# An antibody Fv against UPF0102 protein CVV03_03100

Target, UPF0102 protein CVV03_03100 from Bacillota: MAISVVFNLNNRFNNRELGALGENLVISILKEKGCAILRQNFRSRYGEIDIVAKDRGSIVFIEVKTRKSTRYGTPEEAVDLRKQKQLRLMALHYLSKHFTPSAGYRFDVYSILLNKDNQPESIKVLENCF

Starting antibody, heavy (VH) and light (VL) variable domains: VH: QVQLQQSDAELVKPGASVKISCKASGYNFTVRFIHWVKQKPEQGLEWIGYISLNDGRTKYNEKFKGKATLTADKSSSTAYMQLNSLTSEDSAVYFCKMRIPPYWGQGTTLTVSS VL: DIVMTQSQKFMSTSLGNRVSVTCKASQNIGNFLAWFQQKPGQSPKTLIYSASRRFSGVPDRFTGSGSGTDFTLTINNVQSEDLAEYFCQQQDSAPFTFGGGTKLEIK

Predicted structure:
């Protein structure tokens, strides 16, 4: 097994681990805020929502974006229009199954920048961002 | 680099109040919670509560309701803990800390002595 | 309140040995557990968060494992600087309670 092949395999597992680390960090923040975690990795034919939570009176649909730090800039925080449409369909599907007539809802993005040691260097929250 | 700097040790008489400060610096996070922890050698570590530096939201361990009051000054990134009606049972080292990133302050020793 | 139990208050070992510090939660806390090291006269220092993830600057010989209710901090190749007290803390729900601590002695 060449060194480059072993390195590439480790990079694939590290990317999955980075995603899981990011989601765990967000869940920790939500628990600190007193939010209830309703679902993780909610899936349907329309796609996946990373986290569904309840914050006071609102159902919050959460996208987690986790990236390694770079010297040249911050990671992209925006959710493109195709992903926004997907998340709205997923939210509609969730709400139709778990509807409470008085509940509000919103979409939040957590943008996590990790340093070379996989420690959070920056965490930004974009509340109600689409 | 995140740093949590606490105020100096305090020697106070029973029945008095004290206010301990914790200044956060080097923090680049939208959500900023400062937790407070009490340590007595025989009793281990006890979680007192937290305060958000962003909006002042608090959560208290029920054991410390009425004993501790948490406040914050967002503009100076400083959290405060006031301890009231002090007794010898309040003599301890008090730490501030964050969970994310998981840094601890240096501690503030409180001695309550007649 | 979630009770965190560290059943061994004291442990003694020799340099180079492997030791395991255990922590048991009174209910399922997922992986929301941290481990701290406190050397005499110092503030605590974070070793592990999310049950198994090492914090920055923590040597590889410290590993965390477990989920749910049973958690272990393992110290491989124990060094003299590992003389300390070790605490777990659940980070699942307030109040965020600590274990009673385990003091490690190096003989």
């Amino acid at each position: 097994m060449a060194i480059s092949v072993v390195f590439n395999l480790n990079n694939r597992f590290n990317n999955r681990e980075l995603g899981a680390l990011g989601e765990n960090l967000v869940i920790s923040i939500l628990k600190e805020k007193g939010c209830a975690i309703l679902r993780q990795n909610f899936r349907s034919r329309y796609g996946e929502i990373d986290i569904v939570a309840k914050d006071r009176g609102s159902i919050v649909f959460i996208e987690v974006k986790t990236r390694k730090s770079t010297r040249y800039g911050t990671p992209e925080e925006a959710v493109d229009l195709r992903k926004q449409k997907q998340l709205r369909l997923m939210a509609l599907h969730y709400l139709s199954k778990h509807f409470t007539p008085s509940a509000g809802y919103r979409f939040d993005v957590y943008s996590i920048l990790l340093n070379k040691d996989n420690q959070p260097e920056s965490i930004k929250v974009l509340e109600n961002c689409f | 680099q995140v740093q949590l700097q606490q105020s100096d040790a305090e020697l106070v008489k029973p029945g008095a109040s004290v206010k301990i400060s914790c200044k956060a610096s080097g923090y680049n996070f939208t959500v900023r919670f400062i937790h407070w922890v009490k340590q007595k050698p025989e009793q281990g570590l006890e979680w007192i509560g937290y305060i958000s530096l962003n909006d002042g939201r608090t959560k208290y361990n029920e054991k410390f309701k009425g004993k501790a009051t948490l406040t914050a000054d967002k503009s100076s990134s400083t959290a405060y803990m006031q301890l009231n009606s002090l007794t010898s049972e309040d003599s301890a080292v008090y730490f501030c800390k964050m969970r994310i990133p998981p840094y601890w302050g240096q501690g503030t020793t409180l001695t309550v002595s007649s | 309140d979630i009770v965190m139990t560290q059943s061994q208050k004291f442990m003694s070992t020799s340099l180079g040995n492997r030791v395991s510090v255990t922590c048991k939660a009174s209910q399922n806390i997922g992986n929301f557990l941290a481990w701290f090291q406190q050397k005499p006269g110092q503030s605590p220092k974070t070793l592990i968060y999310s049950a198994s993830r090492r914090f920055s600057g923590v040597p590889d010989r410290f590993t965390g494992s477990g989920s749910g209710t049973d958690f272990t901090l393992t110290i491989n190749n124990v060094q003299s600087e590992d003389l300390a007290e070790y605490f777990c803390q659940q980070q699942d729900s307030a109040p965020f309670t600590f274990g009673g601590g385990t003091k490690l002695e190096i003989k």

Binder residues are numbered sequentially along each chain as shown, not by an antibody scheme. Both the structures and the effects on binding are computed from modelled interfaces; nothing here is measured.

## The site

The antibody sits across a target helix (Leu21 to Lys33) and a neighbouring strand (Leu114 to Val125, with a loop at Asp117 to Pro120). The helix offers a greasy patch, Leu25, Ile27 and Ile29, and ends in charge: Lys31, Glu32 and Lys33. The strand offers exposed backbone around Ile123.

In the starting model, heavy CDR-H1 runs along the strand, with Phe29 against Pro120 to Ile123 and Thr30 hydrogen-bonded to Ile123 and Val125. Heavy Ile100 fills the greasy patch, while heavy His35 and Tyr50 hold Glu32. The light chain covers the start of the helix and the loop, and its Asp92 forms a salt bridge with Lys31.

## Heavy Arg57, heavy Ile100 and light CDR-L2

Trial 1 combines heavy Arg57 to Tyr, light Arg53 to Phe and light Ser56 to Asn. In the parent, here the starting design, heavy Arg57 hydrogen-bonds to the backbone of target Lys33 but lies near the like-charged Arg56. Light Arg53 rests on Leu21, and light Ser56 hydrogen-bonds to Asp117. Predicted binding is strongly reduced, and the parent stays. The model finds no reliable placement for the variant, so there are no new contacts to read. Perhaps an aromatic ring is a poor stand-in for the flexible, polar Arg57, but three mutations share the loss.

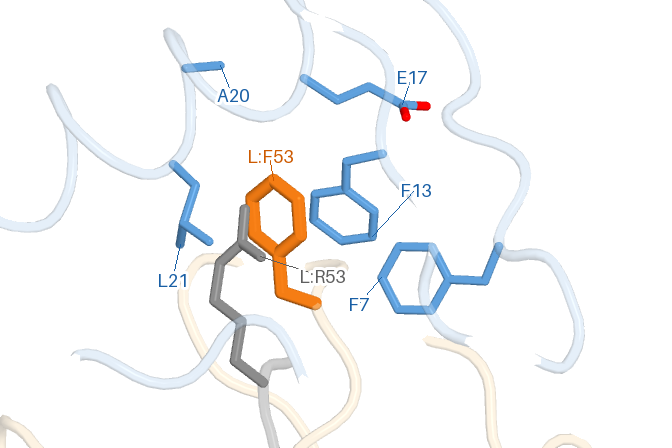
Heavy and light chains on the target, close up on light Arg53 to Phe near target Phe7, Phe13, Glu17, Ala20 and Leu21, with the old side chain gray, the new one orange and target residues blue. Throughout, dashed lines are the polar contacts of just the one model drawn; some don't hold up in repeat predictions, and the text doesn't count them.

Trial 2 pairs heavy Arg57 to Trp with heavy Ile100 to Val. Ile100 nestles against target Leu25, Ile29 and Pro120. The pair is predicted to be highly deleterious, and the parent is kept. Again the modelled complex is too uncertain to give contacts. Val is smaller than Ile, so it may fill the greasy patch less well, though the Trp could equally be at fault.

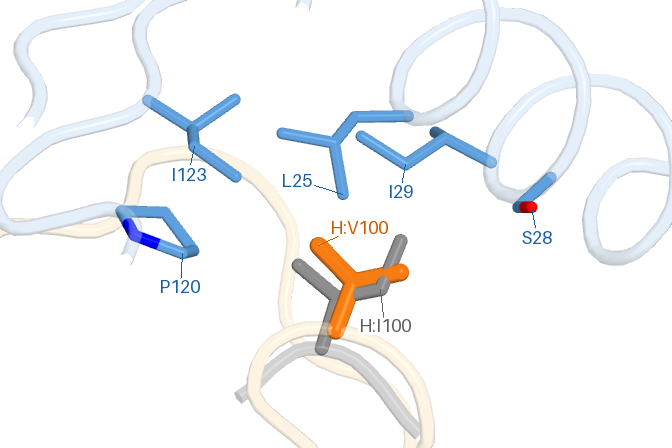
Heavy Ile100 to Val beside target Leu25, Ser28, Ile29, Pro120 and Ile123.

## Heavy Phe33 and its surroundings

Trial 3 makes heavy Phe33 to Tyr, light Arg53 to Thr and light Phe55 to His. Phe33 lies against target Glu32 and Lys33, light Arg53 against Leu21, and light Phe55 against Gln119. The triple mutant underperforms the parent in silico, by a plain margin, and is dropped. No dependable pose emerges. Tyr keeps the bulk of Phe33 beside two charged residues, which may not help, but the two light-chain mutations are just as open to blame.

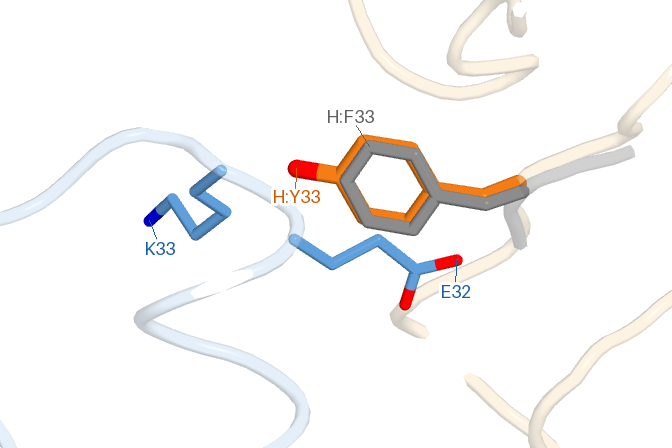
Heavy Phe33 to Tyr beside target Glu32 and Lys33.

Trial 4 returns to that position with heavy Phe33 to Ala, alongside light Ser56 to Ile. Phe33 still covers Glu32 and Lys33, and Ser56 still holds Asp117. This time predicted affinity is higher, and the double mutant becomes the parent. Ala33 keeps only a small contact with Glu32, and Ile56 touches Asp117 without the hydrogen bond. Elsewhere, heavy Arg99 gains a hydrogen bond to Ser28, while the backbone hydrogen bond from light Arg54 to Gln119 disappears. A plausible reading is that a large greasy ring gains little beside charged Glu32 and Lys33, but the pair is not separated.

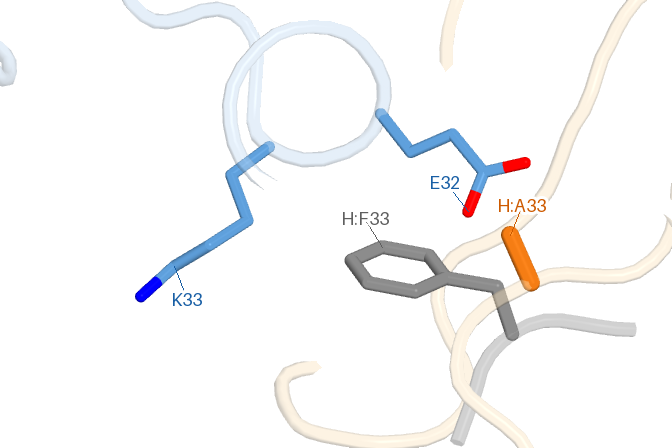
Heavy Phe33 to Ala beside target Glu32 and Lys33.

## Light Asp92, the helix and the loop

Trial 5 brings together heavy Ser52 to Lys, light Phe55 to Ser and light Asp92 to Arg. Heavy Ser52 has no lasting contact with the target and light Phe55 covers Gln119. Light Asp92 makes a salt bridge to target Lys31, plus a hydrogen bond from its own backbone. The result is a large predicted loss, and the parent holds. The variant has no trustworthy pose. Arg92 would put positive charge opposite positive Lys31, a likely contributor.

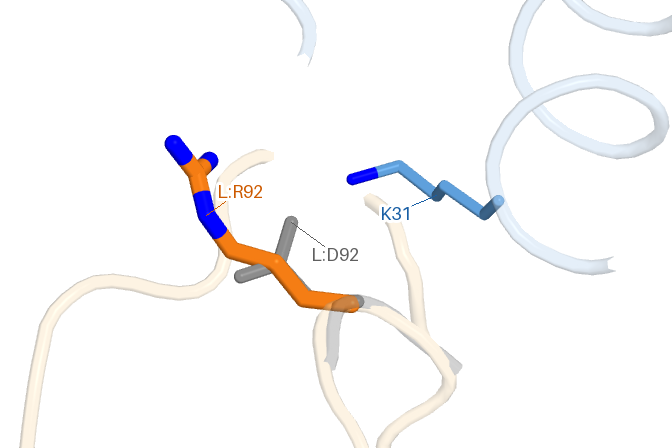
Light Asp92 to Arg beside target Lys31, with the variant laid onto the earlier design's pose.

Trial 6 changes heavy Phe29 to Trp, heavy Tyr50 to Asn and light Ser50 to Arg. Phe29 lies along target Pro120 to Ile123, heavy Tyr50 hydrogen-bonds to the backbone of Glu32, and light Ser50 hydrogen-bonds to Asn24. Predicted binding is essentially unchanged, so the parent is not replaced. Trp29 keeps its neighbours and adds a hydrogen bond to the backbone of Glu121. Asn50 retains the bond to Glu32, and light Arg50 reaches Asn24 and Ser28. Heavy Arg99, however, loses its contacts with Ser28, so gains and losses may roughly cancel.

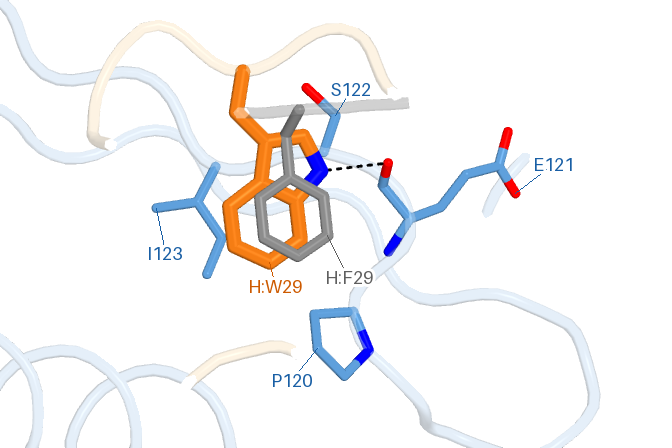
Heavy Phe29 to Trp beside target Pro120, Glu121, Ser122 and Ile123.

Trial 7 joins heavy Pro102 to Glu with light Tyr49 to Arg. Pro102 only grazes target Gln119, whereas light Tyr49 hydrogen-bonds to it. In silico the pair falls far below the parent, which carries on. The docking becomes unreliable. The loss of these modest contacts does not explain so large a drop, and the two mutations cannot be told apart.

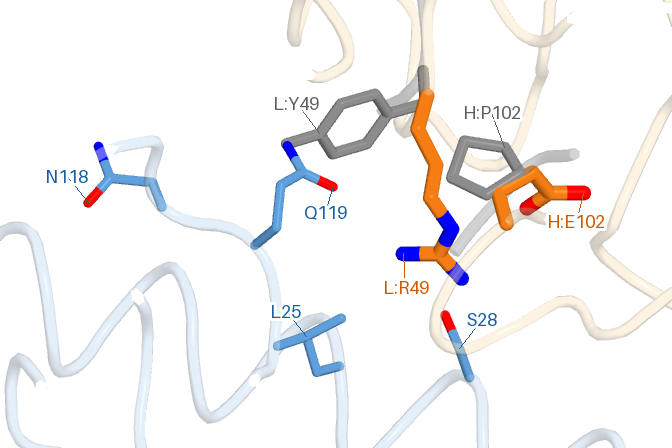
Light Tyr49 to Arg and heavy Pro102 to Glu near target Leu25, Ser28, Asn118 and Gln119.

## Heavy Arg32 and light Phe32

Trial 8 tests heavy Arg32 to Lys with light Phe55 to Tyr. Arg32 makes slight contact with target Ile29 and Glu32; Phe55 lies on Gln119. Together they are predicted to be deleterious, and the parent stands. Lys32 loses touch with the target, while Tyr55 still covers Gln119. Heavy Arg99 even gains a salt bridge with Glu32, so the contacts do not account for the overall loss.

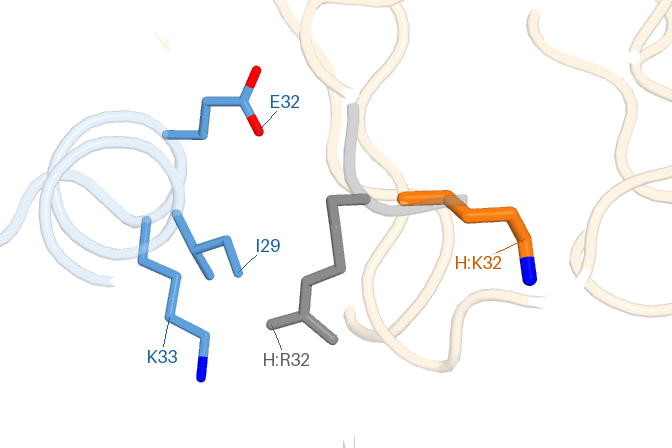
Heavy Arg32 to Lys near target Ile29, Glu32 and Lys33.

Trial 9 sets heavy Asp55 to Gln beside light Phe32 to Glu. Asp55 lightly meets target Lys33, and light Phe32 spreads over Asn24, Ile27 and Lys31. Predicted affinity is much lower, leaving the parent in place. No firm pose is found. Glu could in principle suit Lys31, but it gives up the aromatic, greasy surface beside Ile27, which probably matters more.

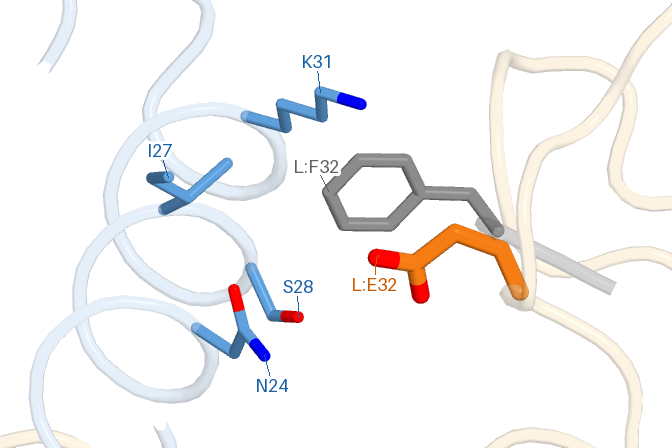
Light Phe32 to Glu beside target Asn24, Ile27, Ser28 and Lys31.

## Heavy Arg99 and the ends of CDR-H1

Trial 10 makes heavy Arg99 to Ser and light Ser50 to Arg. Arg99 hydrogen-bonds to target Ser28 and lies against Glu32; light Ser50 holds Asn24. The pair is predicted to be strongly deleterious, so the parent remains. The modelled placement is not credible enough to read. Light Arg50 is tolerated within the trial 6 combination, which shifts suspicion towards Ser99, a short side chain that cannot span the same distance. That is a hint, not proof.

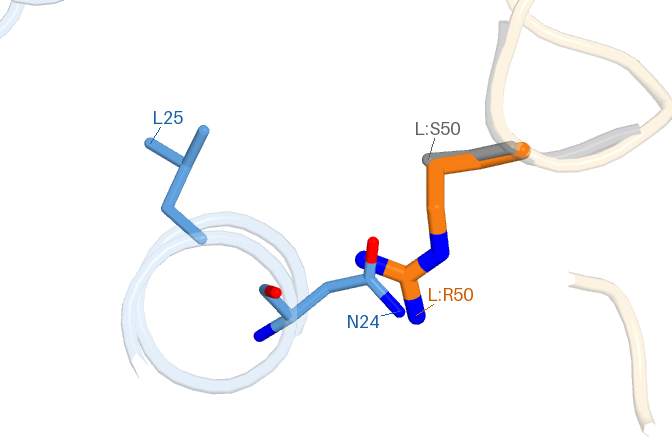
Light Ser50 to Arg near target Asn24 and Leu25, with the variant laid onto the earlier design's pose.

Trial 11 takes heavy Asn28 to His and light Asp92 to Tyr. Asn28 brushes target Glu121, and Asp92 keeps its salt bridge with Lys31. A large predicted loss follows, and the parent is retained. There is again no reliable pose. Tyr92 lacks the negative charge that pairs with Lys31, a likely part of the cost.

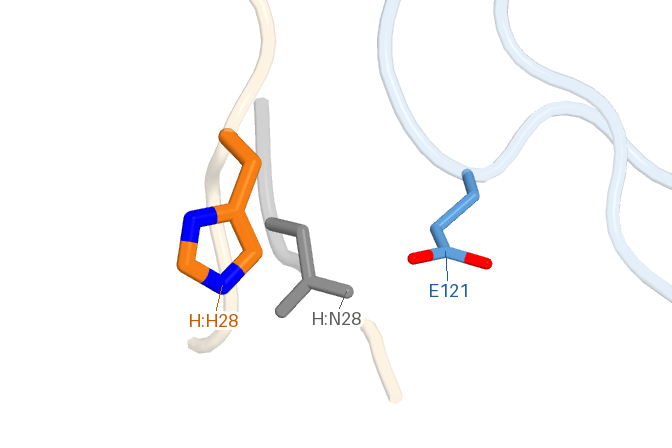
Heavy Asn28 to His beside target Glu121.

Trial 12 combines heavy Val31 to Asp, heavy Arg99 to Leu and light Ile56 back to Ser. Val31 has no steady target contact in this parent, Arg99 holds Ser28 and Glu32, and Ile56 touches Asp117. The triple mutant outperforms the parent in silico and takes its place. Asp31 forms a salt bridge with target Lys33 and also touches Val125. Leu99 and Ser56 make only faint contacts. The new pairing of opposite charges is the clearest candidate for the gain, although the trial does not isolate it.

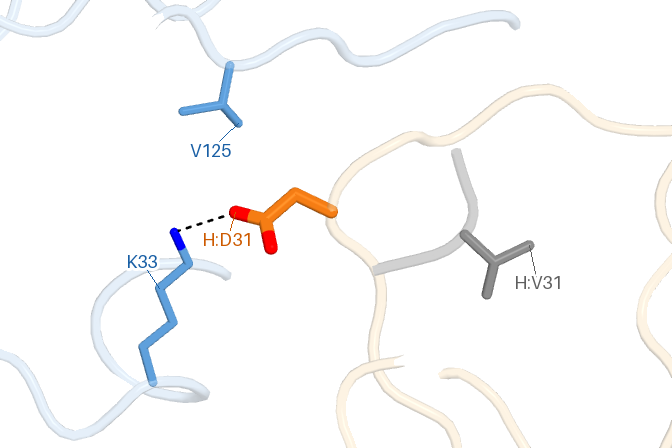
Heavy Val31 to Asp beside target Lys33 and Val125, with the old binder laid onto the new pose.

## The greasy patch and light CDR-L2

Trial 13 pairs heavy Arg32 to His with heavy Ile100 to Leu. In the new parent, Arg32 forms a salt bridge with target Glu32, and Ile100 sits on Leu25 and Ser28. Predicted binding drops sharply, and the parent is unchanged. The model cannot place the variant with confidence. Leu matches Ile in size but not in shape, so the patch may be particular about shape; weakening the charge at position 32 could also contribute.

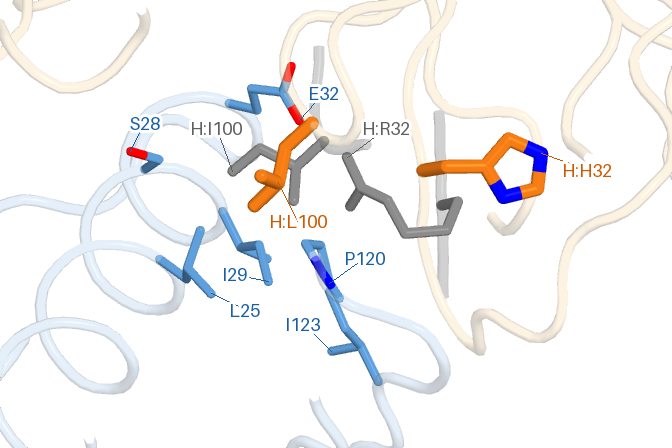
Heavy Ile100 to Leu and heavy Arg32 to His near target Leu25, Ser28, Ile29, Glu32, Pro120 and Ile123.

Trial 14 changes light Arg53 to Glu and light Arg54 to Ile. Arg53 lies on target Leu21, and the backbone of Arg54 hydrogen-bonds to Gln119. The double mutant is predicted to bind less well, and the parent survives. Glu53 still reaches Leu21, but Ile54 loses the bond to Gln119. Farther away, the salt bridge from heavy Asp31 to Lys33 breaks and heavy Ile100 leaves Leu25, losses that may explain part of the result.

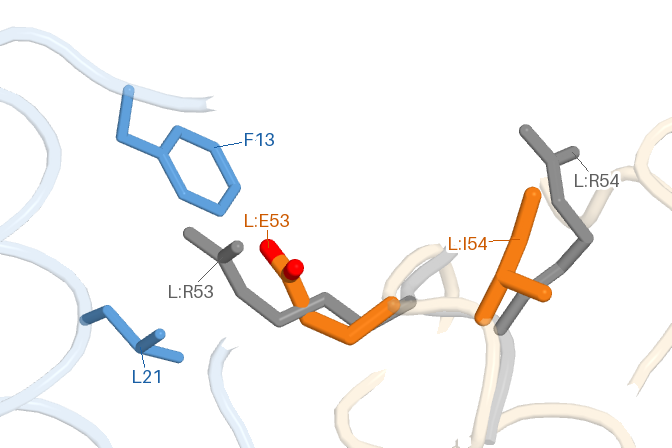
Light Arg53 to Glu and light Arg54 to Ile near target Phe13 and Leu21.

## Heavy position 29 along the strand

Trial 15 has heavy Phe29 to Tyr and light Gln91 to His. Phe29 covers target Pro120, Ser122 and Ile123; light Gln91 skims Lys31. The outcome is a predicted gain, and this design becomes the parent. Tyr29 still lies on Ile123 and now hydrogen-bonds to the backbone of Pro120. Heavy Thr30 regains a hydrogen bond to the backbone of Ile123, while His91 adds only slight contact. Tyr keeps the aromatic ring and adds a polar group, which probably suits this mixed surface, though His91 is not ruled out.

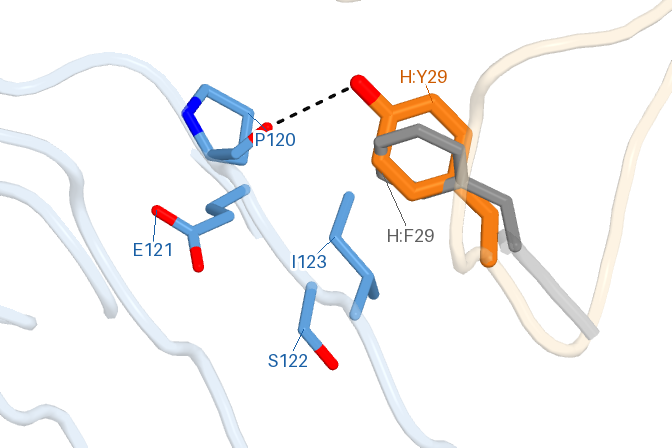
Heavy Phe29 to Tyr beside target Pro120, Glu121, Ser122 and Ile123.

Trial 16 applies heavy Tyr29 to Leu and heavy Ile100 to Leu. Tyr29 has the strand contacts just described, and Ile100 lies on target Ser28 and Ile29. The pair is predicted to be highly deleterious, and the parent is kept. Leu29 makes no steady contact, Leu100 moves onto Asn24, Leu25 and Ser28, and the whole binder shifts. The backbone hydrogen bonds from heavy Asn28 and Thr30 to Ile123 are lost. Leu29 has neither the ring nor the polar group of Tyr, which may loosen this edge.

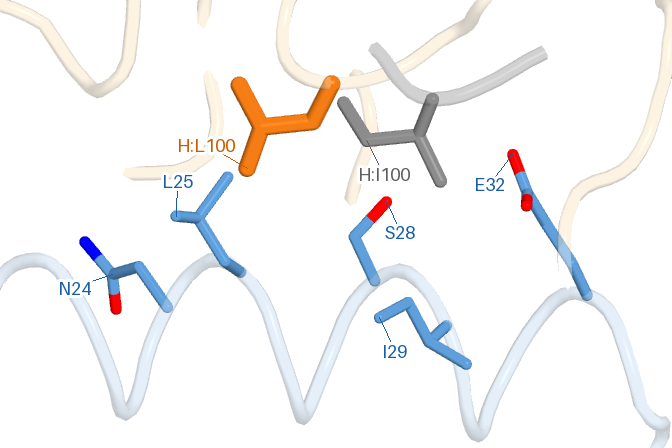
Heavy Ile100 to Leu near target Asn24, Leu25, Ser28, Ile29 and Glu32.

The best design overall is the one from trial 15, with a large predicted gain over the start. It carries heavy Tyr29, Asp31, Ala33 and Leu99 and light His91; light Ser56 is back to its original identity.

Final antibody, heavy and light variable domains: VH: QVQLQQSDAELVKPGASVKISCKASGYNYTDRAIHWVKQKPEQGLEWIGYISLNDGRTKYNEKFKGKATLTADKSSSTAYMQLNSLTSEDSAVYFCKMLIPPYWGQGTTLTVSS VL: DIVMTQSQKFMSTSLGNRVSVTCKASQNIGNFLAWFQQKPGQSPKTLIYSASRRFSGVPDRFTGSGSGTDFTLTINNVQSEDLAEYFCQQHDSAPFTFGGGTKLEIK

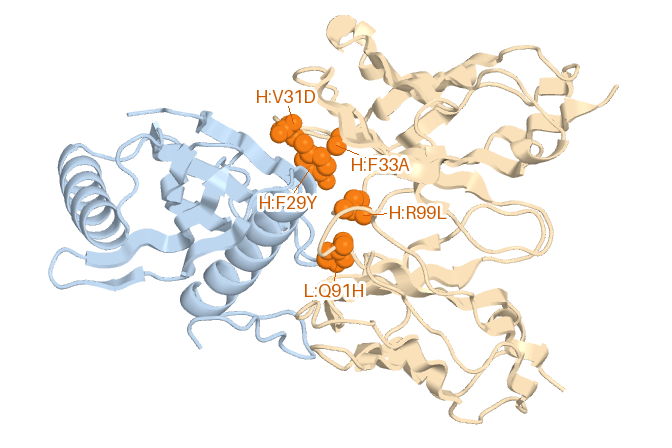
The whole final complex, with the target pale blue, the binder pale orange and the side chains that differ from the start shown as orange spheres.

## What this target wants from a binder

The predictions favor a CDR-H1 that follows the strand. Position 29 favors an aromatic residue: Tyr is in the best design, Trp is neutral in its combination, and Leu appears in a failed pair. Beside it, heavy Thr30 bonds to the backbone of Ile123 and Val125, and an acidic residue at 31 can pair with Lys33. At 33, small Ala appears in a gain and bulky Tyr in a loss.

Over the greasy patch, heavy Ile100 looks worth keeping, since Val and Leu appear only in strongly reduced combinations. Heavy 99 accepts Leu alongside Asp31, while Ser fares badly in another pairing. On the light chain, an acidic residue at 92 suits Lys31, and aromatic Phe32 suits Ile27 and its neighbours. Light Arg53 and Phe55 are also safest left alone, as every combination that replaces either one loses.

What to avoid, then, is positive charge facing Lys31, polar or charged replacements for light Phe32, and reshaping of heavy Ile100. Most of these lessons come from mutations made together, so they are leads to test one at a time.